# Lecture Notes: Reading a Helical Interface on the Rhs Protein

## The starting design and how it sits

The target is the type IV secretion protein Rhs from Neisseria, and the sequence used may be only one domain of it. The binder is a 94-residue minibinder. Every structure and every effect described here is computed, a plausible prediction that no experiment has checked.

Target sequence: MPESRRLTDGETRLARSVFGNHLDYAAVRICRAPKWLTAAVSPNGSIYYPAPHYLDDFSQAGTSYQIWLIHELTHVWQWQHGFQTWLGGLLLWTRGGYLGRRAYHCPALGRIVSFAELNMEQQAEILASHFAVSAGYRPASAEELGQYRRILDAFFHQSCGNRPLPRYFARICPAKSTEN

Starting binder sequence: MSEAERILRRFEELLEEFEETYEEYKGSDNFEQIKFIQLMRGLGYLARLYRALTGKDMSIETALRAYREFRGGRDPVEILRELLRKILEEVRSR

Folding the sequences together gives this model.
């Protein structure tokens, strides 16, 4: 039997610490995925977790689950503001972006020029990583904190008509070799 | 077993799982969204298959055409099987 639910109050508090008023929380659905889906997907504003990872309240779970929720909610944010996340994911797939998780690999923070130039998965990774630091789950140097502030400035100060949504053909980081 | 053979076998297994999902989710509130996810997963596997067989990336136009067929009411499994047939025909004619 398929199952879905809304965000809990705890989950909403976690999400609000990242997304503020830039996410319609009441519209978010957390869904149990069919058994053949072994990874989470957020194709169009709902988040599908594989059954073993479909929790009643991620805010009461371990830090990895909370970080994962922020990652998936980034895709909900992208969808809610007009980025077709399903299409973006498919395009990354056709370009080999999910081979070896290449699409998720971010440049070093100091090499990132802007949040908007990151691909959809990199955006989710950066916001989830920033959440982990802000929540106290991972230490960060003053330099790292400054880089997050610089990269995420446009995101935190976004407004209608000026949101740093990803591009459908944003770059995938080169596959890491043995340093060539 | 070659990489292409492994991808094809997994794809055929997924199509069987999709049929079981159809019976499980038919009539549910999220049935259309599940069918959409089926199309996405299937297209991903076919893009991998196409690359394994040809060395080329599947075109964005192919993916968009599949999506338009889905929006027009075609069953995702039918769309995926037809696309597989076309890929195999293209490869055989080389």
């Amino acid at each position: 039997m398929p199952e879905s639910r809304r965000l809990t109050d705890g989950e909403t508090r976690l999400a609000r610490s990242v997304f503020g008023n830039h996410l319609d929380y009441a519209a978010v659905r957390i869904c149990r995925a069919p058994k053949w889906l072994t990874a989470a997907v957020s194709p169009n504003g709902s988040i599908y977790y594989p059954a073993p990872h479909y929790l009643d309240d991620f805010s009461q779970a371990g830090t990895s689950y909370q970080i994962w929720l922020i990652h998936e909610l980034t895709h909900v944010w992208q969808w809610q503001h007009g980025f077709q996340t399903w299409l973006g994911g498919l395009l990354l797939w056709t370009r080999g972006g999910y081979l070896g998780r290449r699409a998720y690999h971010c440049p070093a923070l100091g090499r990132i020029v802007s949040f908007a130039e990151l691909n959809m998965e990199q955006q989710a990774e950066i916001l989830a990583s920033h959440f982990a630091v802000s929540a106290g789950y991972r230490p960060a140097s003053a330099e790292e904190l400054g880089q997050y502030r610089r990269i995420l400035d446009a995101f935190f100060h976004q407004s209608c008509g000026n949101r740093p949504l990803p591009r459908y053909f944003a770059r995938i980081c080169p596959a890491k070799s043995t340093e060539n | 077993m070659s990489e292409a053979e492994r991808i094809l076998r997994r794809f055929e297994e997924l199509l069987e799982e999709f049929e079981e999902t159809y019976e499980e989710y038919k009539g549910s509130d999220n049935f259309e969204q599940i069918k959409f996810i089926q199309l996405m997963r299937g297209l991903g596997y076919l893009a991998r298959l196409y690359r394994a067989l040809t060395g080329k990336d599947m075109s964005i136009e192919t993916a968009l055409r599949a999506y338009r067929e889905f929006r027009g009411g075609r069953d995702p499994v039918e769309i995926l099987r037809e696309l597989l047939r076309k890929i195999l025909e293209e490869v055989r004619s080389r």

The binder presents three helices. In the predicted pose, helix 1 lays Leu14, Glu17 and Phe18 against the target's Trp36, while Tyr25 near its end reaches the target's Pro2 and Pro34. Helix 2 runs through the middle: Gln33 hydrogen-bonds to the target's Asn44 and Tyr48, Ile37 sits among Trp36, Val41, Pro43 and Tyr48, and Met40 and Leu43 meet Trp86 and Leu90. Helix 3 adds Ile60, Ala63, Leu64 and Tyr67 along the target helix that carries Trp86 to Leu91.

Each step below mutates the template, meaning the best design so far. A mutation is carried forward only if the template changes.

## Helix 2, from Trp86 to Tyr48

Step 1 is Met40→Phe, in the middle of helix 2. Computed binding stays about level, so the template keeps Met40. Methionine packs against the target's Trp86; phenylalanine does the same and also reaches Leu90. Both side chains are large and hydrophobic, which probably explains why they are interchangeable here.

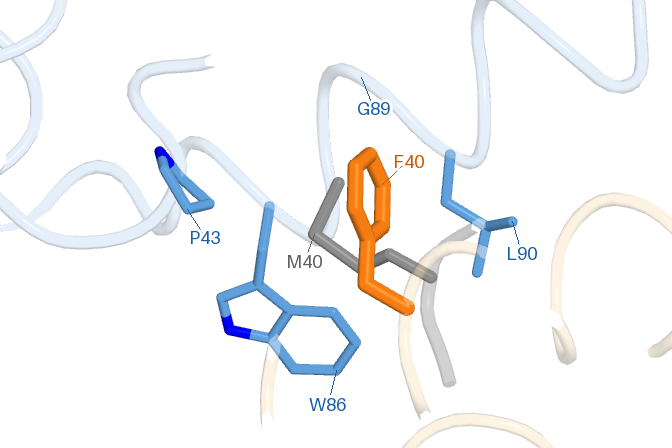
Close-up of Met40→Phe, with the old side chain in gray, the new one in orange and the target's Pro43, Trp86, Gly89 and Leu90 in blue. These views use one predicted model apiece and draw its polar contacts as dashes; a bond that most other predictions lack is treated as absent in the text.

Step 2 is Gln33→Tyr, near the start of helix 2. The mutant is expected to be a weaker binder, and Gln33 stays. Glutamine hydrogen-bonds to the target's Asn44 and Tyr48 and also packs on Tyr48. With tyrosine, the model finds no placement it can trust. The likely reason is size: a bulky aromatic ring may not fit where a slimmer polar side chain does.

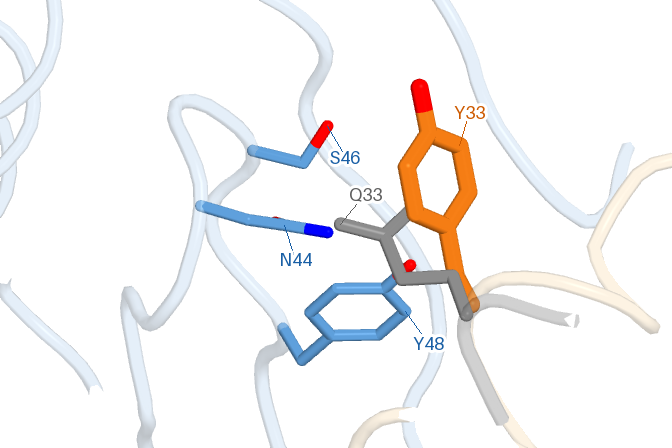
Close-up of Gln33→Tyr beside the target's Asn44, Ser46 and Tyr48.

Step 3 is Phe18→Tyr/Ile37→Ala/Arg41→Met, one mutation on helix 1 and two on helix 2. Together they are predicted to impair binding severely, and the template is unchanged. Phe18 and Arg41 both lie on the target's Trp36, with Arg41 also touching Leu37, while Ile37 fills the space among Trp36, Val41, Pro43 and Tyr48. The triple mutant has no dependable pose. Shrinking Ile37 to alanine removes much hydrophobic surface and may contribute, but the three changes cannot be separated.

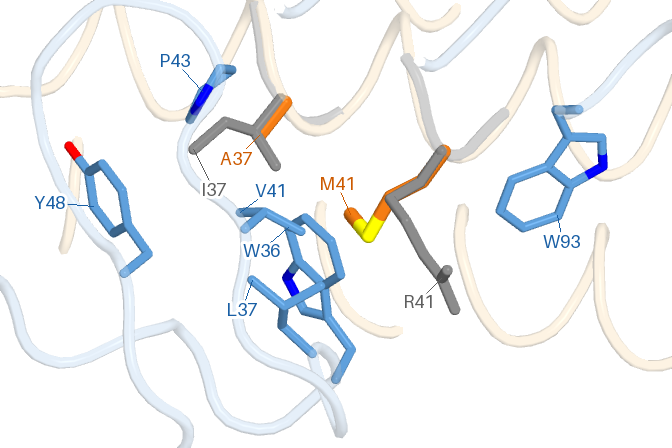
Close-up of Ile37→Ala and Arg41→Met, the variant laid onto the earlier design's pose, with the target's Trp36, Leu37, Val41, Pro43, Tyr48 and Trp93.

## The end of helix 1 and the start of helix 2

Step 4 is Tyr25→Leu, close to the end of helix 1. Predicted affinity hardly shifts, and Tyr25 stays. Tyrosine packs on the target's Pro2 and Pro34; leucine makes only light contact with Pro34 and Trp36. Nearby, the backbone of binder Asp29 gains a hydrogen bond to the target's Glu3 and Ile34 moves onto Trp36, while Thr21 loses its hydrogen bond to Trp36 and Ile34 leaves Tyr48. These gains and losses perhaps offset one another.

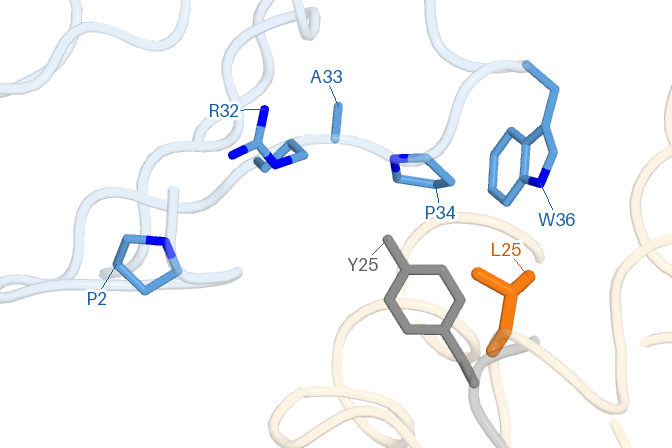
Close-up of Tyr25→Leu near the target's Pro2, Arg32, Ala33, Pro34 and Trp36.

Step 5 is Gln33→Asp, returning to the polar position on helix 2. Computed binding goes up by a large margin, and Asp33 enters the template. Like glutamine, aspartate hydrogen-bonds to the target's Asn44 and Tyr48 and packs on Tyr48. The only listed change elsewhere is a loss, Arg41's packing on Trp36. The mutation swaps a neutral side chain for a shorter, negatively charged one, but the contacts alone do not explain so large a gain.

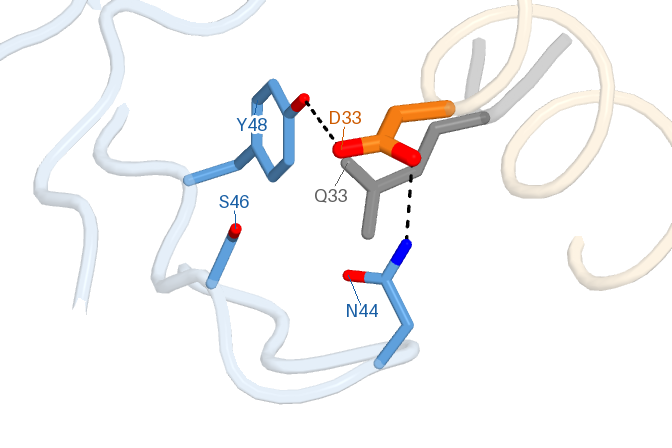
Close-up of Gln33→Asp beside the target's Asn44, Ser46 and Tyr48.

Step 6 is Thr21→Ser, on the face of helix 1 that looks toward Trp36. Predicted affinity is much the same, and Thr21 remains. Threonine packs on the target's Lys35 and Trp36 and hydrogen-bonds to Trp36. Serine gives up the packing but keeps the hydrogen bond. Since both residues carry a hydroxyl group, keeping that polar contact may be enough to hold the prediction steady.

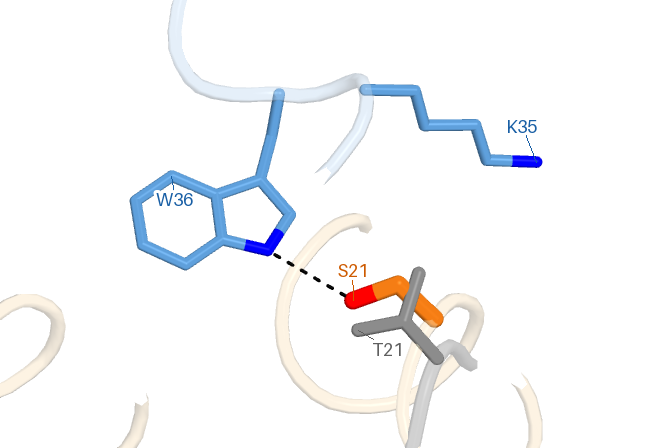
Close-up of Thr21→Ser beside the target's Lys35 and Trp36.

Step 7 is Arg51→Gly, toward the far end of helix 2. The mutant is expected to bind about as well as the template, which keeps Arg51. The arginine only grazes the target's Thr94 and Arg95, and glycine makes no lasting contact. Phe18 also loses its packing on Trp36, and Phe36 its packing on Pro43. The small effect of the mutation itself suggests that this long, charged side chain contributes little.

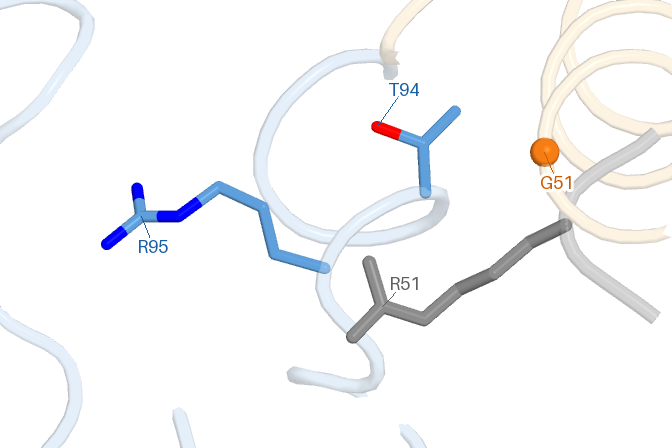
Close-up of Arg51→Gly near the target's Thr94 and Arg95.

Step 8 is Thr21→Glu/Tyr25→Phe/Asn30→Asp, spanning the end of helix 1 and the start of helix 2. Computed binding goes down drastically, and none of the three is kept. In the template, Thr21 touches the target's Lys35 and Trp36, Tyr25 covers Pro2 and Pro34, and Asn30 packs on Tyr48. No reliable pose emerges for the mutant. Two of the changes add negative charge, yet the result cannot be pinned on any one of them.

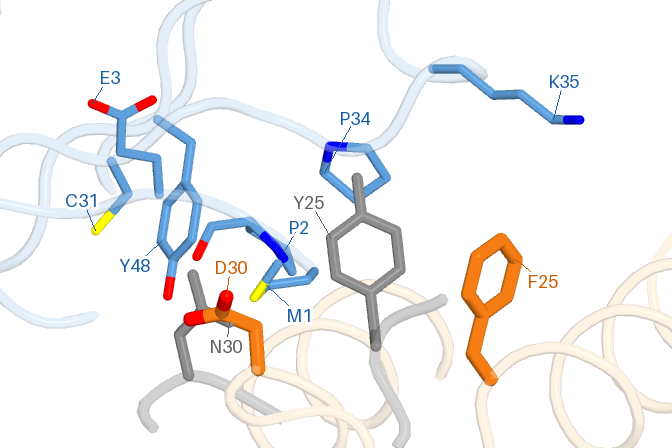
Close-up of Asn30→Asp and Tyr25→Phe, with the target's Met1, Pro2, Glu3, Cys31, Pro34, Lys35 and Tyr48.

## The hydrophobic faces of helices 1 and 2

Step 9 is Leu43→Ile, on helix 2 facing Leu90. Predicted affinity is essentially unchanged, and Leu43 stays. Both side chains pack on the target's Leu90. Around them, Arg41 regains Trp36 while Leu14 and Phe18 lose it. Leucine and isoleucine are equal in size and equally greasy, which probably accounts for the tie.

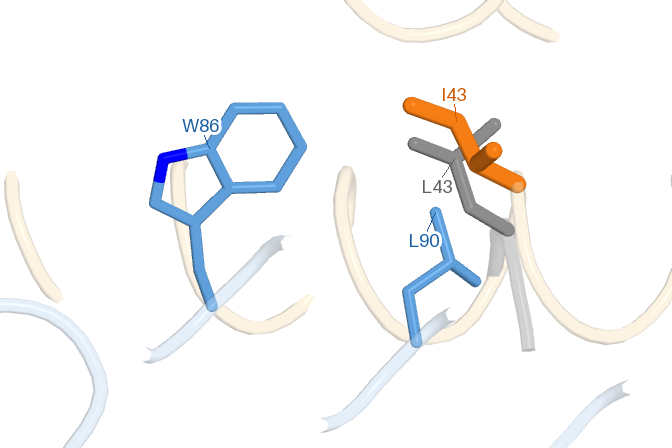
Close-up of Leu43→Ile beside the target's Trp86 and Leu90.

Step 10 is Ile34→Val, one turn before Ile37 on helix 2. The computed effect is negligible, so Ile34 remains. Isoleucine packs on the target's Pro34 and Tyr48; valine, slightly smaller, holds only Pro34. The hydrophobic character is preserved, and that seems to matter more here than the lost touch on Tyr48.

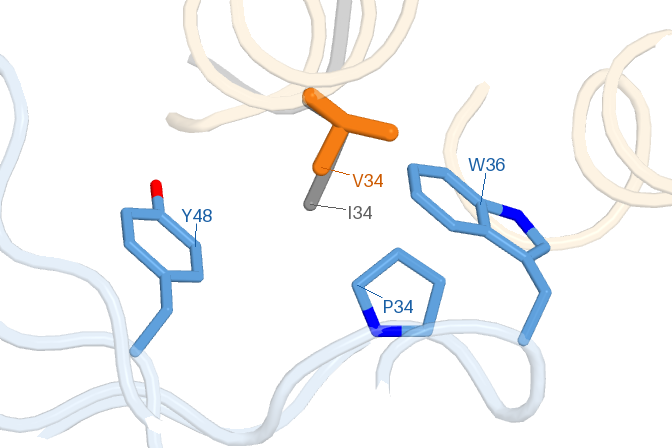
Close-up of Ile34→Val near the target's Pro34, Trp36 and Tyr48.

Step 11 is Tyr25→His, at the proline-contacting position of helix 1. Computed binding again stays near the template's level, and Tyr25 is retained. Histidine only brushes the target's Pro34, where tyrosine packs on both Pro2 and Pro34. Ser28 lets go of Pro2 and Ile34 of Tyr48, while Arg41 gains Trp36. The contacts look poorer on balance, so they do not clearly explain the level result.

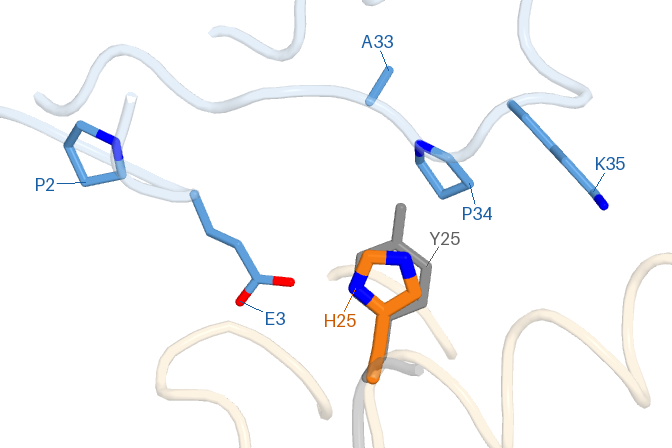
Close-up of Tyr25→His near the target's Pro2, Glu3, Ala33, Pro34 and Lys35.

Step 12 is Ile37→Leu, at the center of helix 2. The mutant is expected to match the template closely, and Ile37 is kept. Isoleucine packs on the target's Trp36, Leu37, Val41, Pro43 and Tyr48; leucine keeps all of these except Val41. A hydrophobic side chain of the same size plausibly fills most of the same space.

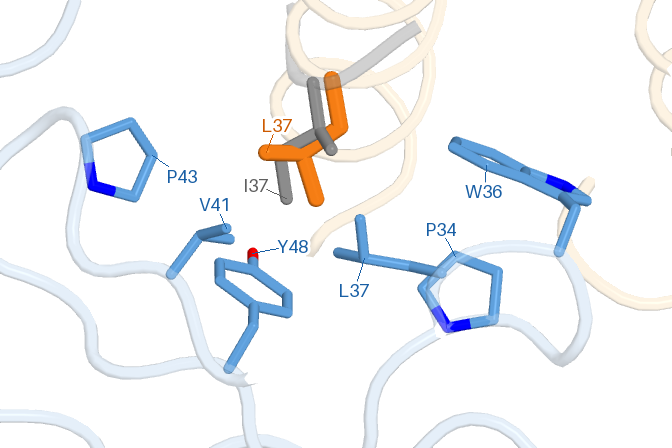
Close-up of Ile37→Leu among the target's Pro34, Trp36, Leu37, Val41, Pro43 and Tyr48.

## Helices 2 and 3 together

Step 13 is Asp33→Lys/Tyr45→Val/Ile60→Trp, two mutations on helix 2 and one on helix 3. The combination is predicted to impair binding very strongly, and the template stands. Asp33 hydrogen-bonds to the target's Asn44 and Tyr48, Tyr45 merely skims Trp93, and Ile60 packs on Leu87, Leu91 and Phe169. The mutant has no pose the model supports. Reversing the charge at position 33 is a plausible contributor, but the enlarged residue 60 could be another.

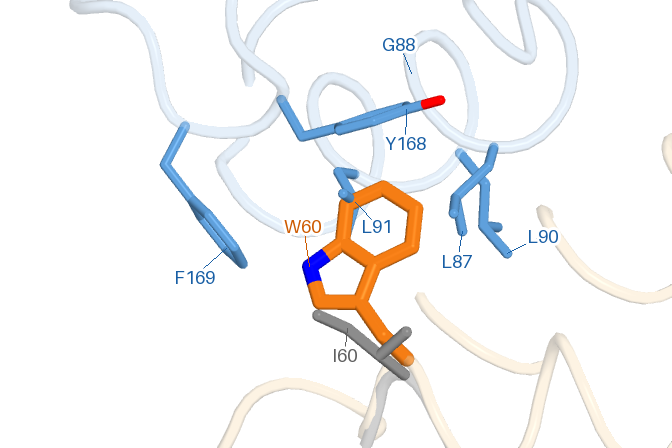
Close-up of Ile60→Trp, the variant laid onto the earlier design's pose, with the target's Leu87, Gly88, Leu90, Leu91, Tyr168 and Phe169.

Step 14 is Ile34→Lys, on helix 2 against Pro34 and Tyr48. Predicted affinity falls steeply, and Ile34 stays. The template's isoleucine packs on both target residues, whereas the lysine variant yields no trustworthy placement. This is a single mutation, so the effect belongs to it: a positive charge is probably a poor substitute for a greasy side chain here.

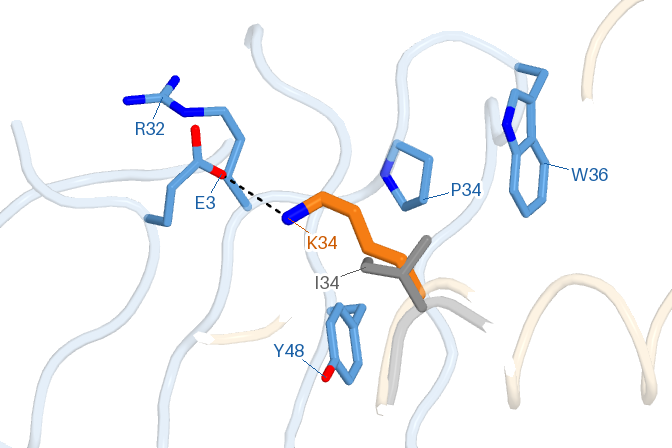
Close-up of Ile34→Lys near the target's Glu3, Arg32, Pro34, Trp36 and Tyr48.

Step 15 is Asn30→Glu/Ile60→Val/Phe70→Val, one mutation at the start of helix 2 and two on helix 3. Together they are predicted to improve binding, and all three enter the template. Asn30 packs on the target's Tyr48; Glu30 keeps that contact and adds a hydrogen bond to Ser4 and a salt bridge with Arg29. Val60 exchanges Leu87, Leu91 and Phe169 for Thr94, and residue 70 has no steady target contact before or after. Elsewhere, Thr21 gains Pro34, Met40 gains Leu90 and Arg41 gains Trp36, while Ile34 loses Tyr48 and Phe36 loses Pro43 and Trp86. The new polar contacts of Glu30 may help, though the group's gain cannot be assigned to one member.

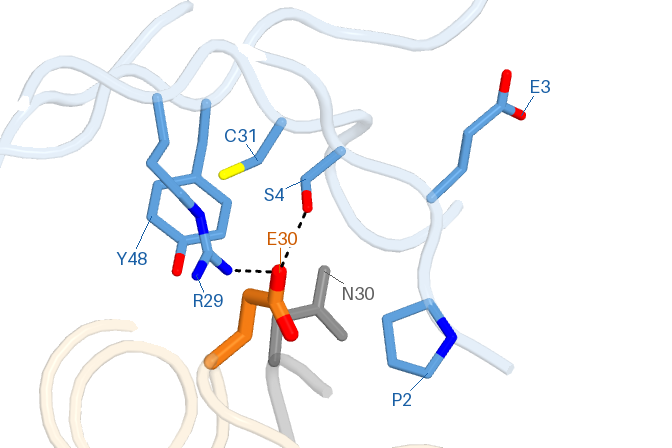
Close-up of Asn30→Glu near the target's Pro2, Glu3, Ser4, Arg29, Cys31 and Tyr48.

Step 16 is Phe36→Ala, on helix 2. The mutant is expected to be a stronger binder, and Ala36 joins the template. Phe36 has only a faint contact with the target's Asn44, while the much smaller alanine packs on Trp86. Leu39 gains Trp86 and Leu90, and Met40 gains Val41. Against this, Tyr25 loses a hydrogen bond to the backbone of Arg32, Glu30 loses its salt bridge with Arg29, and Arg41 leaves Trp36. A smaller side chain may simply give its neighbors room to reach the target.

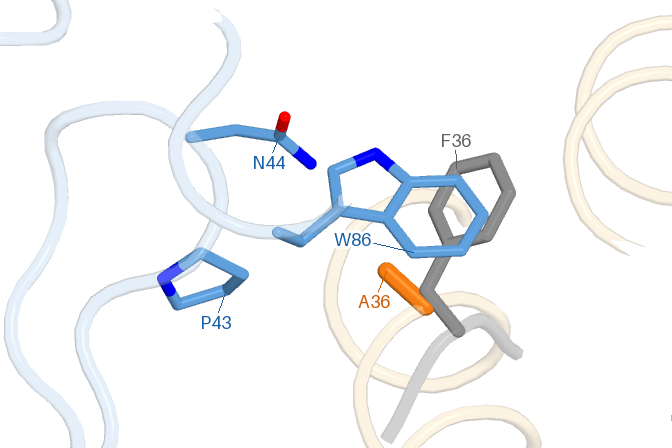
Close-up of Phe36→Ala near the target's Pro43, Asn44 and Trp86.

## The finished interface

The best design overall is the template after step 16. It carries Asn30→Glu, Gln33→Asp, Phe36→Ala, Ile60→Val and Phe70→Val, and it is expected to be a far stronger binder than the starting design.

Final binder sequence: MSEAERILRRFEELLEEFEETYEEYKGSDEFEDIKAIQLMRGLGYLARLYRALTGKDMSVETALRAYREVRGGRDPVEILRELLRKILEEVRSR

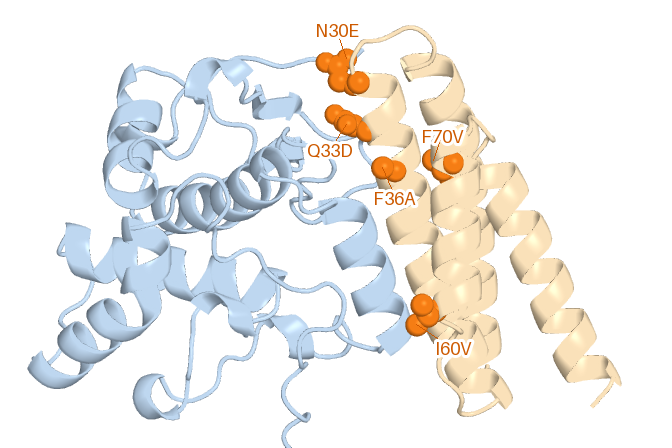
The whole final complex, with the target in pale blue, the binder in pale orange and the side chains that differ from the start as orange spheres.

## What this target wants from a binder

The predictions favor a hydrophobic helix 2 with an acidic patch near its start. Position 33 gives the clearest lesson: aspartate, facing the target's Asn44 and Tyr48, is predicted to be far better than glutamine, and tyrosine worse. Lysine there appears only in a failing group, so its own effect is uncertain. At position 30, glutamate belongs to an improving group and keeps its hydrogen bond to Ser4 in the final design; aspartate occurs only in a group that fares badly.

Positions 34 and 37 call for medium-sized hydrophobic side chains against the target's Pro34, Trp36 and Tyr48. Isoleucine and valine are about equal at 34, as are isoleucine and leucine at 37. Lysine at 34 is to be avoided; alanine at 37 is suspect, but was tried only alongside other changes.

Toward the target's Trp86 and Leu90, position 40 accepts methionine or phenylalanine, and position 43 leucine or isoleucine. Position 36 favors alanine over phenylalanine, a reminder that a bigger side chain is not always a better one.

Other positions look forgiving. Tyrosine, leucine and histidine are nearly equal at 25, threonine and serine at 21, and arginine and glycine at 51. On helix 3, valine at 60 and 70 is compatible with the best design, though its separate contribution is unknown.